# Side-chain replacements in a minibinder for a putative NUDIX hydrolase

The target is a putative NUDIX hydrolase, or possibly one domain of it.

Target sequence: MSVKNFVRVIIQNEKGELLVIFEKKWNCWVFPGGKIEPNEAPLEAAKREAFEETNLVIEDLEIVAEKVFSGKNQSCIGYLVKVNRYSGEVKNKELEKIADIKFKQIDYEFAVNRLFYAIEF

Starting binder sequence: SYEDILEHLMFFWYQSDEEDPKEFADLFTSILEELKKIPDFSKEELEMLLPILKKIAKYIDDPEAKKIIKAAIEMIEKALKEKQ

The two are predicted to dock like this:
């Protein structure tokens, strides 16, 4: 098994709402993101995943949290990336995996603590 | 500990799309062993774990993994009743 690290991105609009996607597999809302590919930096993965899932081009990125997640014999690192600037129009580009994408009013402190769980609201 | 269980569950969550079925079975067996320590967990810790396990149980089709997760859910539900 090839264990991969992953990223999640916080994209906030002018109204203070956070961008979330509804994943069909887990039947829940999560932040955009995914696994970091081999030879890819966390911020590169954040840009790629945001574009692949939501069509947004993100810039001015900052890692605001890291956490180690342990399996039996391996571990991975999750990175939470704050996005300070984005452009483009939101589009669902992964229809087979994502059922919906929208901006939702979510408390920022609650969202940061939810890096590690599904967001259900 | 509670943190160890949570980290194992989140590891499973983030790796699940590409996980070897054998790795999932080993992970769930490890979780079941940790859940024998449920009497030591706080009510708040158990209340956080329960919905995560229930959601994973709905997703997993492997009968062995599902059986292990359901056993963990039952242990937590029993422990929560005893802490009331």

All structures and binding effects described here are computed, not measured.

## Binder helices 1, 3 and 4

Following H8T and M10W in helix 1, the binder is expected to bind less tightly. Neither this mutant nor the starting binder adopts a reliable pose, so contacts cannot explain the difference. The starting binder remains the parent sequence.

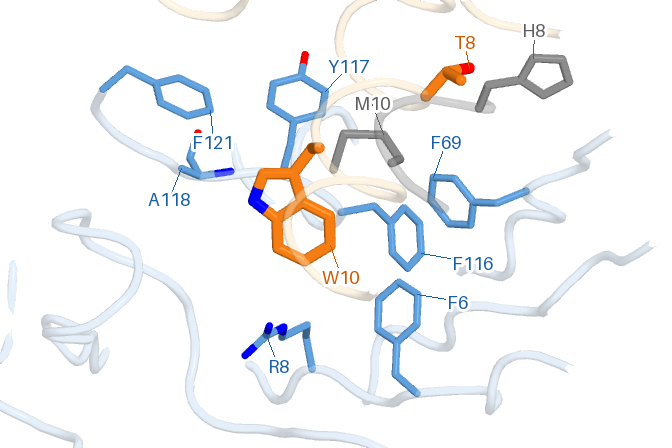
M10W and H8T near target F6, F69 and Y117, with old side chains gray, new ones orange and target residues blue. Only one of the repeated predictions is pictured each time, with dashes for its possible hydrogen bonds; the text goes by what most predictions agree on, which may be fewer bonds.

The pair S16N and P51F likely favors complex formation. A defined pose emerges, with binder N16 grazing target K25 and F51 resting on target A118. Exchanging proline for phenylalanine may steady helix 3 while adding nonpolar surface, although the two replacements are not tested separately. Both enter the parent sequence.

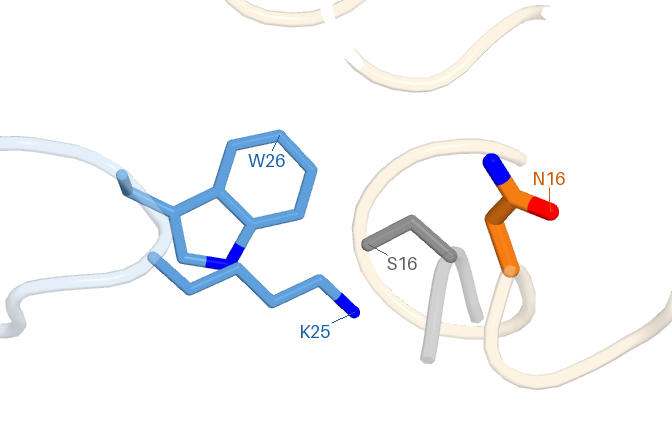
S16N with target K25 and W26.

With E74K introduced, predicted affinity holds about steady. Neither side chain at this helix 4 position makes a lasting target contact, which probably explains why reversing the charge matters little. The parent sequence keeps E74.

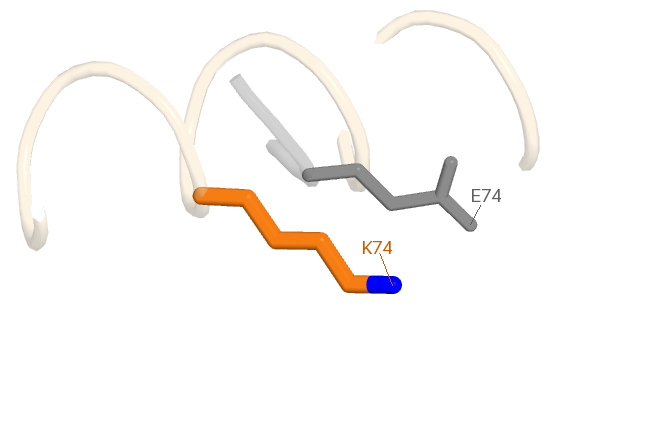
E74K, with no target residue close enough to be drawn.

According to the structural model, F51W and Y59H in helix 3 leave binding essentially unaffected. The larger W51 reaches target C28 and E120 as well as A118. H59, like the tyrosine, lies against target K25 and W26 and hydrogen-bonds to the K25 backbone. The wider contact brings no net benefit, and neither replacement is kept.

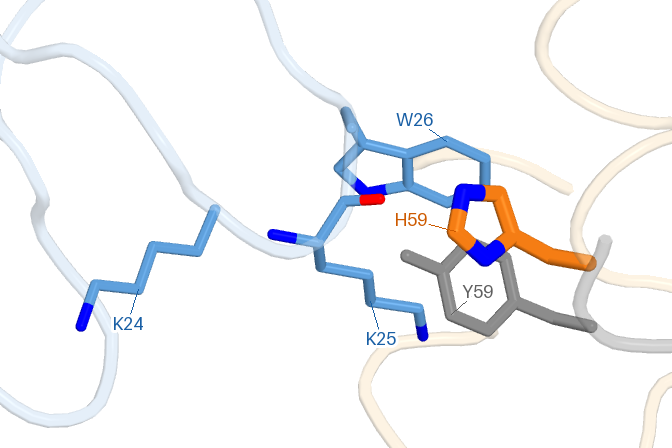
Y59H with target K24, K25 and W26.

## Helix 1 near target F6 and R8

The mutant carrying L6M, Y14G and D62N is flagged for a large predicted affinity loss, and its pose becomes uncertain. In the parent sequence, L6 contacts target Y117, while Y14 contacts target F6 and F116 and hydrogen-bonds to the F116 backbone. Binder D62, in a loop, has no steady partner. Glycine is a plausible culprit because it removes a side chain and weakens helices. The mutant is discarded.

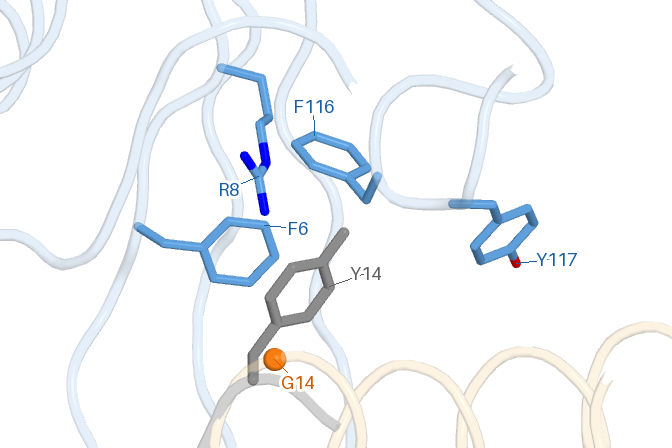
Y14G with target F6, R8, F116 and Y117.

Following E7S, Y14E and M48N, the binder is expected to bind more tightly. E14 gives up the tyrosine's contacts with target F116 but stays against F6, adding a salt bridge to R8 and a backbone hydrogen bond with K35. The acid appears well suited to this basic patch.

Binder position 7 trades a salt bridge with target K67 for a hydrogen bond to the S70 backbone, and position 48 still only brushes R114. Elsewhere, binder H8 shifts from target G71 to S70, E18 meets target K35, and Y59 loses its hydrogen bond to target K25. All three replacements are carried forward, sharing the credit.

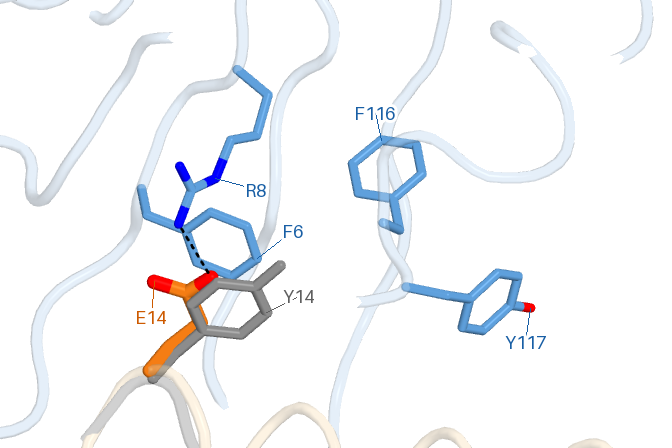
Y14E with target F6, R8, F116 and Y117.

## The target loops at K25 and G71

Combining N16Q and K55H likely disfavors complex formation strongly. Binder N16 hydrogen-bonds to target K25, whereas the longer Q16 merely lies against K25 and W26. In helix 3, K55 hydrogen-bonds to the backbone of target W26 and N27, but H55 misses N27. These polar contacts may demand a particular side-chain reach. The parent sequence is retained.

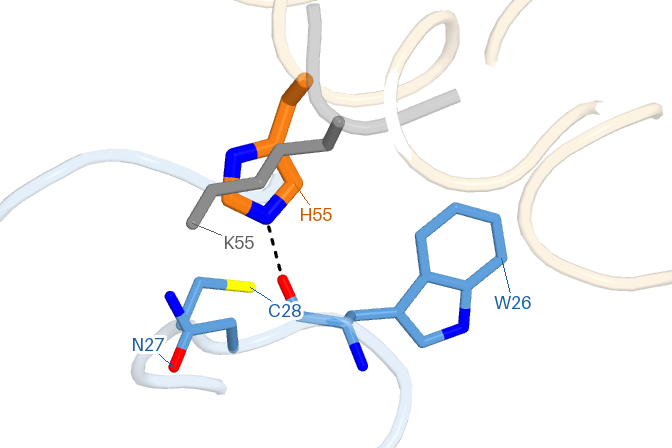
K55H with target W26, N27 and C28.

With E19K and L27A introduced, predicted affinity falls sharply. Loop residue E19 contacts target M1, whereas K19 sits near the like charge of target K25. In helix 2, alanine loses the leucine's contact with target G71. Binder H8 also slips from target S70 to G71, and E14 loses its bond with target K35, although Y59 regains its bond to K25. Repulsion and lost packing may both contribute, and neither replacement is kept.

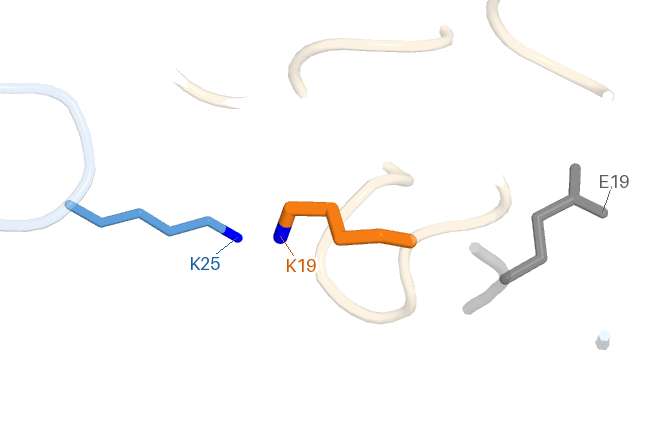
E19K with target K25, the old binder being laid onto the new pose.

According to the structural model, D26S in helix 2 leaves binding about the same. Both side chains lie against target K72, suggesting that the negative charge adds little here. D26 stays in the parent sequence.

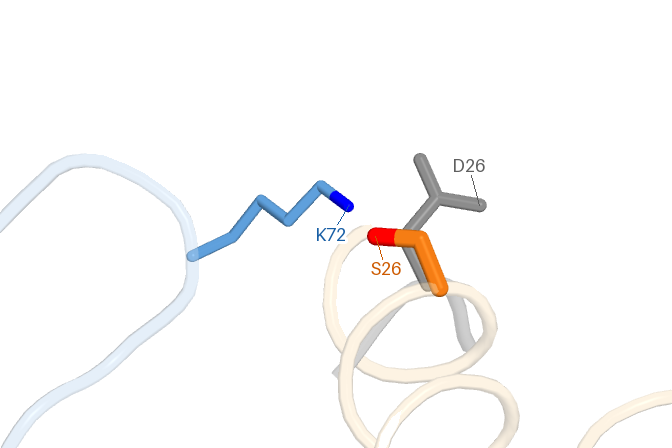
D26S with target K72.

## Helix 1 along target F69–C76 and the N terminus

Together, F11S, L27D and F51Y raise a flag for a large predicted affinity loss, with no dependable pose remaining. Binder F11 normally nestles among target V3, F69, S70, G71, Q74, S75 and C76, a pocket that serine is probably too small to fill. The mutant also puts a charge where L27 meets target G71 and adds a hydroxyl to F51, which contacts target A118 and E120. The causes cannot be separated, and the mutant is dropped.

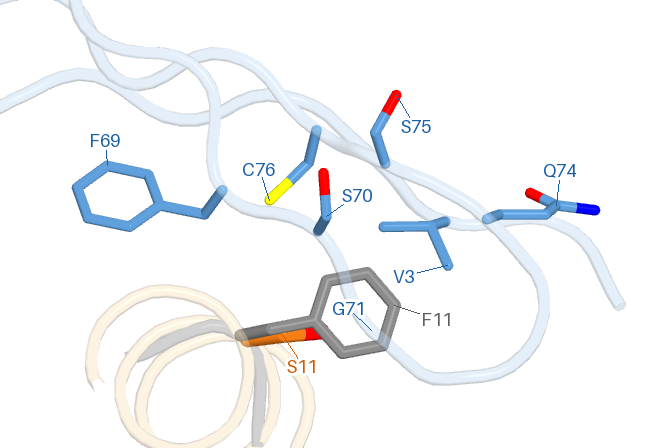
F11S with target V3, F69–G71 and Q74–C76.

Following L6I and E18D, the binder is expected to bind less tightly. I6 preserves the contact with target Y117. D18, however, loses the glutamate's packing and salt bridge with target K35 and only skims M1, suggesting that aspartate is too short. Binder H8 again leaves target S70 for G71, and E14 loses its bond with K35. The parent sequence stands.

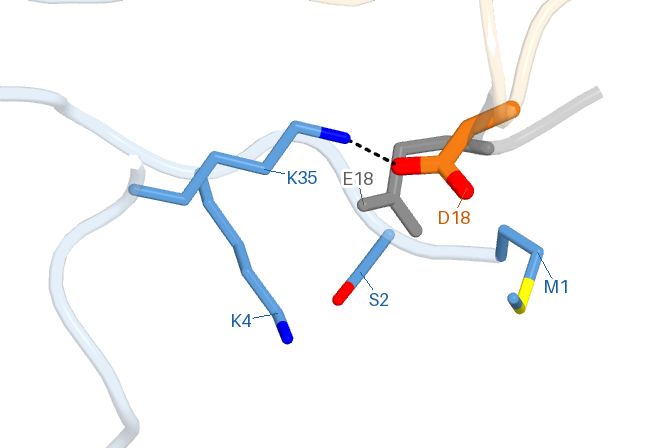
E18D with target M1, S2, K4 and K35.

The pair F11I and K55E likely disfavors complex formation to a large degree, and the binder can no longer be placed reliably. Isoleucine is hydrophobic but lacks the flat ring that spans the pocket beside target F69. Glutamate cannot donate the hydrogen bonds that the K55 amine can offer the backbone of target W26 and N27. Either could be responsible, and neither is kept.

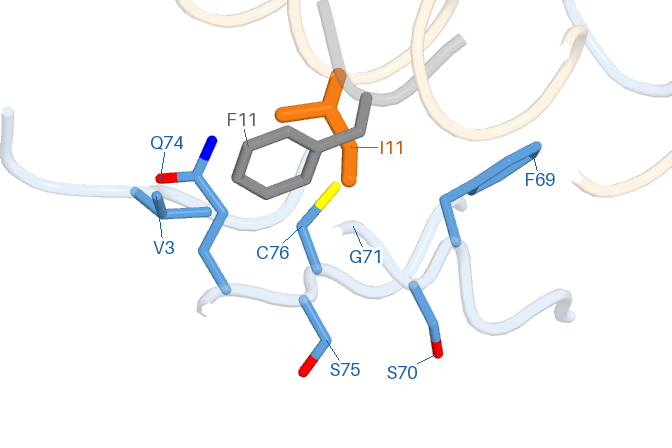
F11I with target V3, F69–G71 and Q74–C76.

With W13M and E19I introduced, predicted affinity rises. Binder W13 contacts target W26, C28 and A118, whereas M13 lies between W26 and Y117. I19 gives up the glutamate's closer contact with target M1 and lightly touches M1, V3 and Q74. Binder F12 now reaches target W26, and E14 gains a hydrogen bond to Y117. The slimmer methionine may let helix 1 settle more closely. Both replacements join the parent sequence.

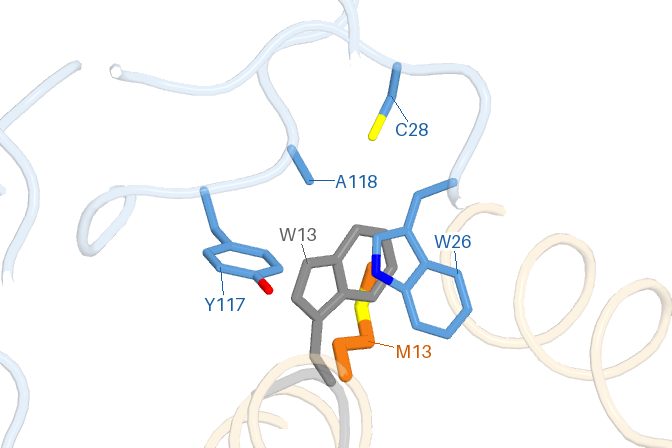
W13M with target W26, C28, Y117 and A118.

According to the structural model, F11T, D17S and K55L greatly decrease binding, leaving the pose unresolved. Threonine removes the ring from the pocket beside target F69, serine cannot keep the D17 salt bridge to target K35, and leucine has no side-chain donor for the target N27 backbone. Any of these could contribute, and the parent sequence is unchanged.

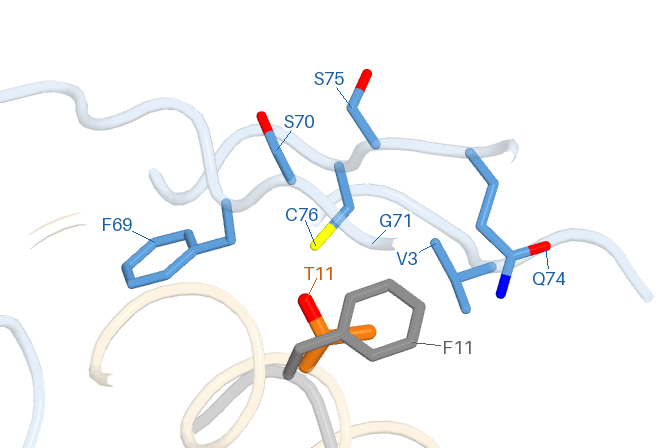
F11T with target V3, F69–G71 and Q74–C76.

## Helix 1 near target Y117

M10I is flagged for a predicted affinity gain. Both side chains contact target F69 and Y117, so a change of partners does not explain the result. The more rigid, branched isoleucine may fit these rings better. This replacement, tested alone, is carried forward.

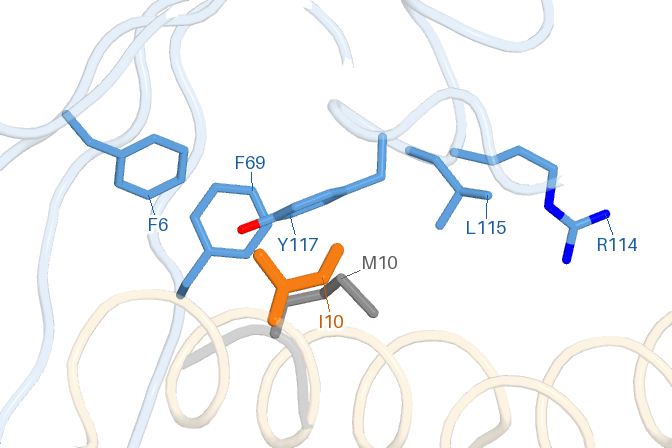
M10I with target F6, F69, R114, L115 and Y117.

Following E3L, I10L and I52L, the binder is expected to bind less tightly. Binder position 3 exchanges a faint contact with target K67 for faint ones with N113 and L115. L10 adds target L115 to F69 and Y117, and L52 newly reaches target I119, but binder M13 loses Y117. The added nonpolar contacts may come at the expense of fit. None of the replacements is kept.

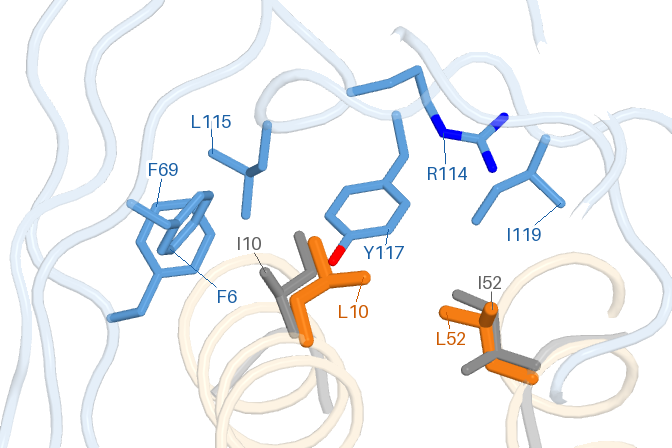
I10L and I52L with target F6, F69, L115, Y117 and I119.

## The interface as a whole

The best design carries E7S, M10I, W13M, Y14E, S16N, E19I, M48N and P51F. It is predicted to bind far better than the starting binder and has a confidently modelled interface.

Final binder sequence: SYEDILSHLIFFMEQNDEIDPKEFADLFTSILEELKKIPDFSKEELENLLFILKKIAKYIDDPEAKKIIKAAIEMIEKALKEKQ

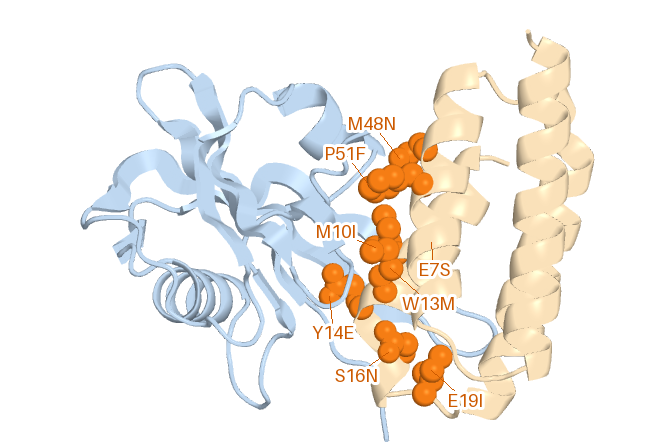
The final complex, with the target pale blue, the binder pale orange and side chains that differ from the start as orange spheres.

The predictions favor an interface carried by helix 1. Its nonpolar part comprises an aromatic F11 in the pocket beside target F69, a branched I10 against F69 and Y117, and a slender M13 between W26 and Y117. Binder S7 and H8 hydrogen-bond to the target S70 backbone, and Q15 to the K4 backbone. Acids suit the basic patch, with binder E14 pairing with target R8, D17 with K35, and the full-length E18 with K4 and K35.

The other helices add support. Binder L27 covers target G71, aromatic F51 meets C28 and F121, K55 hydrogen-bonds to the N27 backbone, and Y59 rests on K25 and W26. Charge at binder positions 26 and 74 appears to matter little.

The predictions argue against replacing F11 or K55, shortening E18, making L27 small or charged, and placing glycine at binder position 14 or lysine at 19. Each of these cautions comes from mutants with several replacements, so individual contributions remain inferred.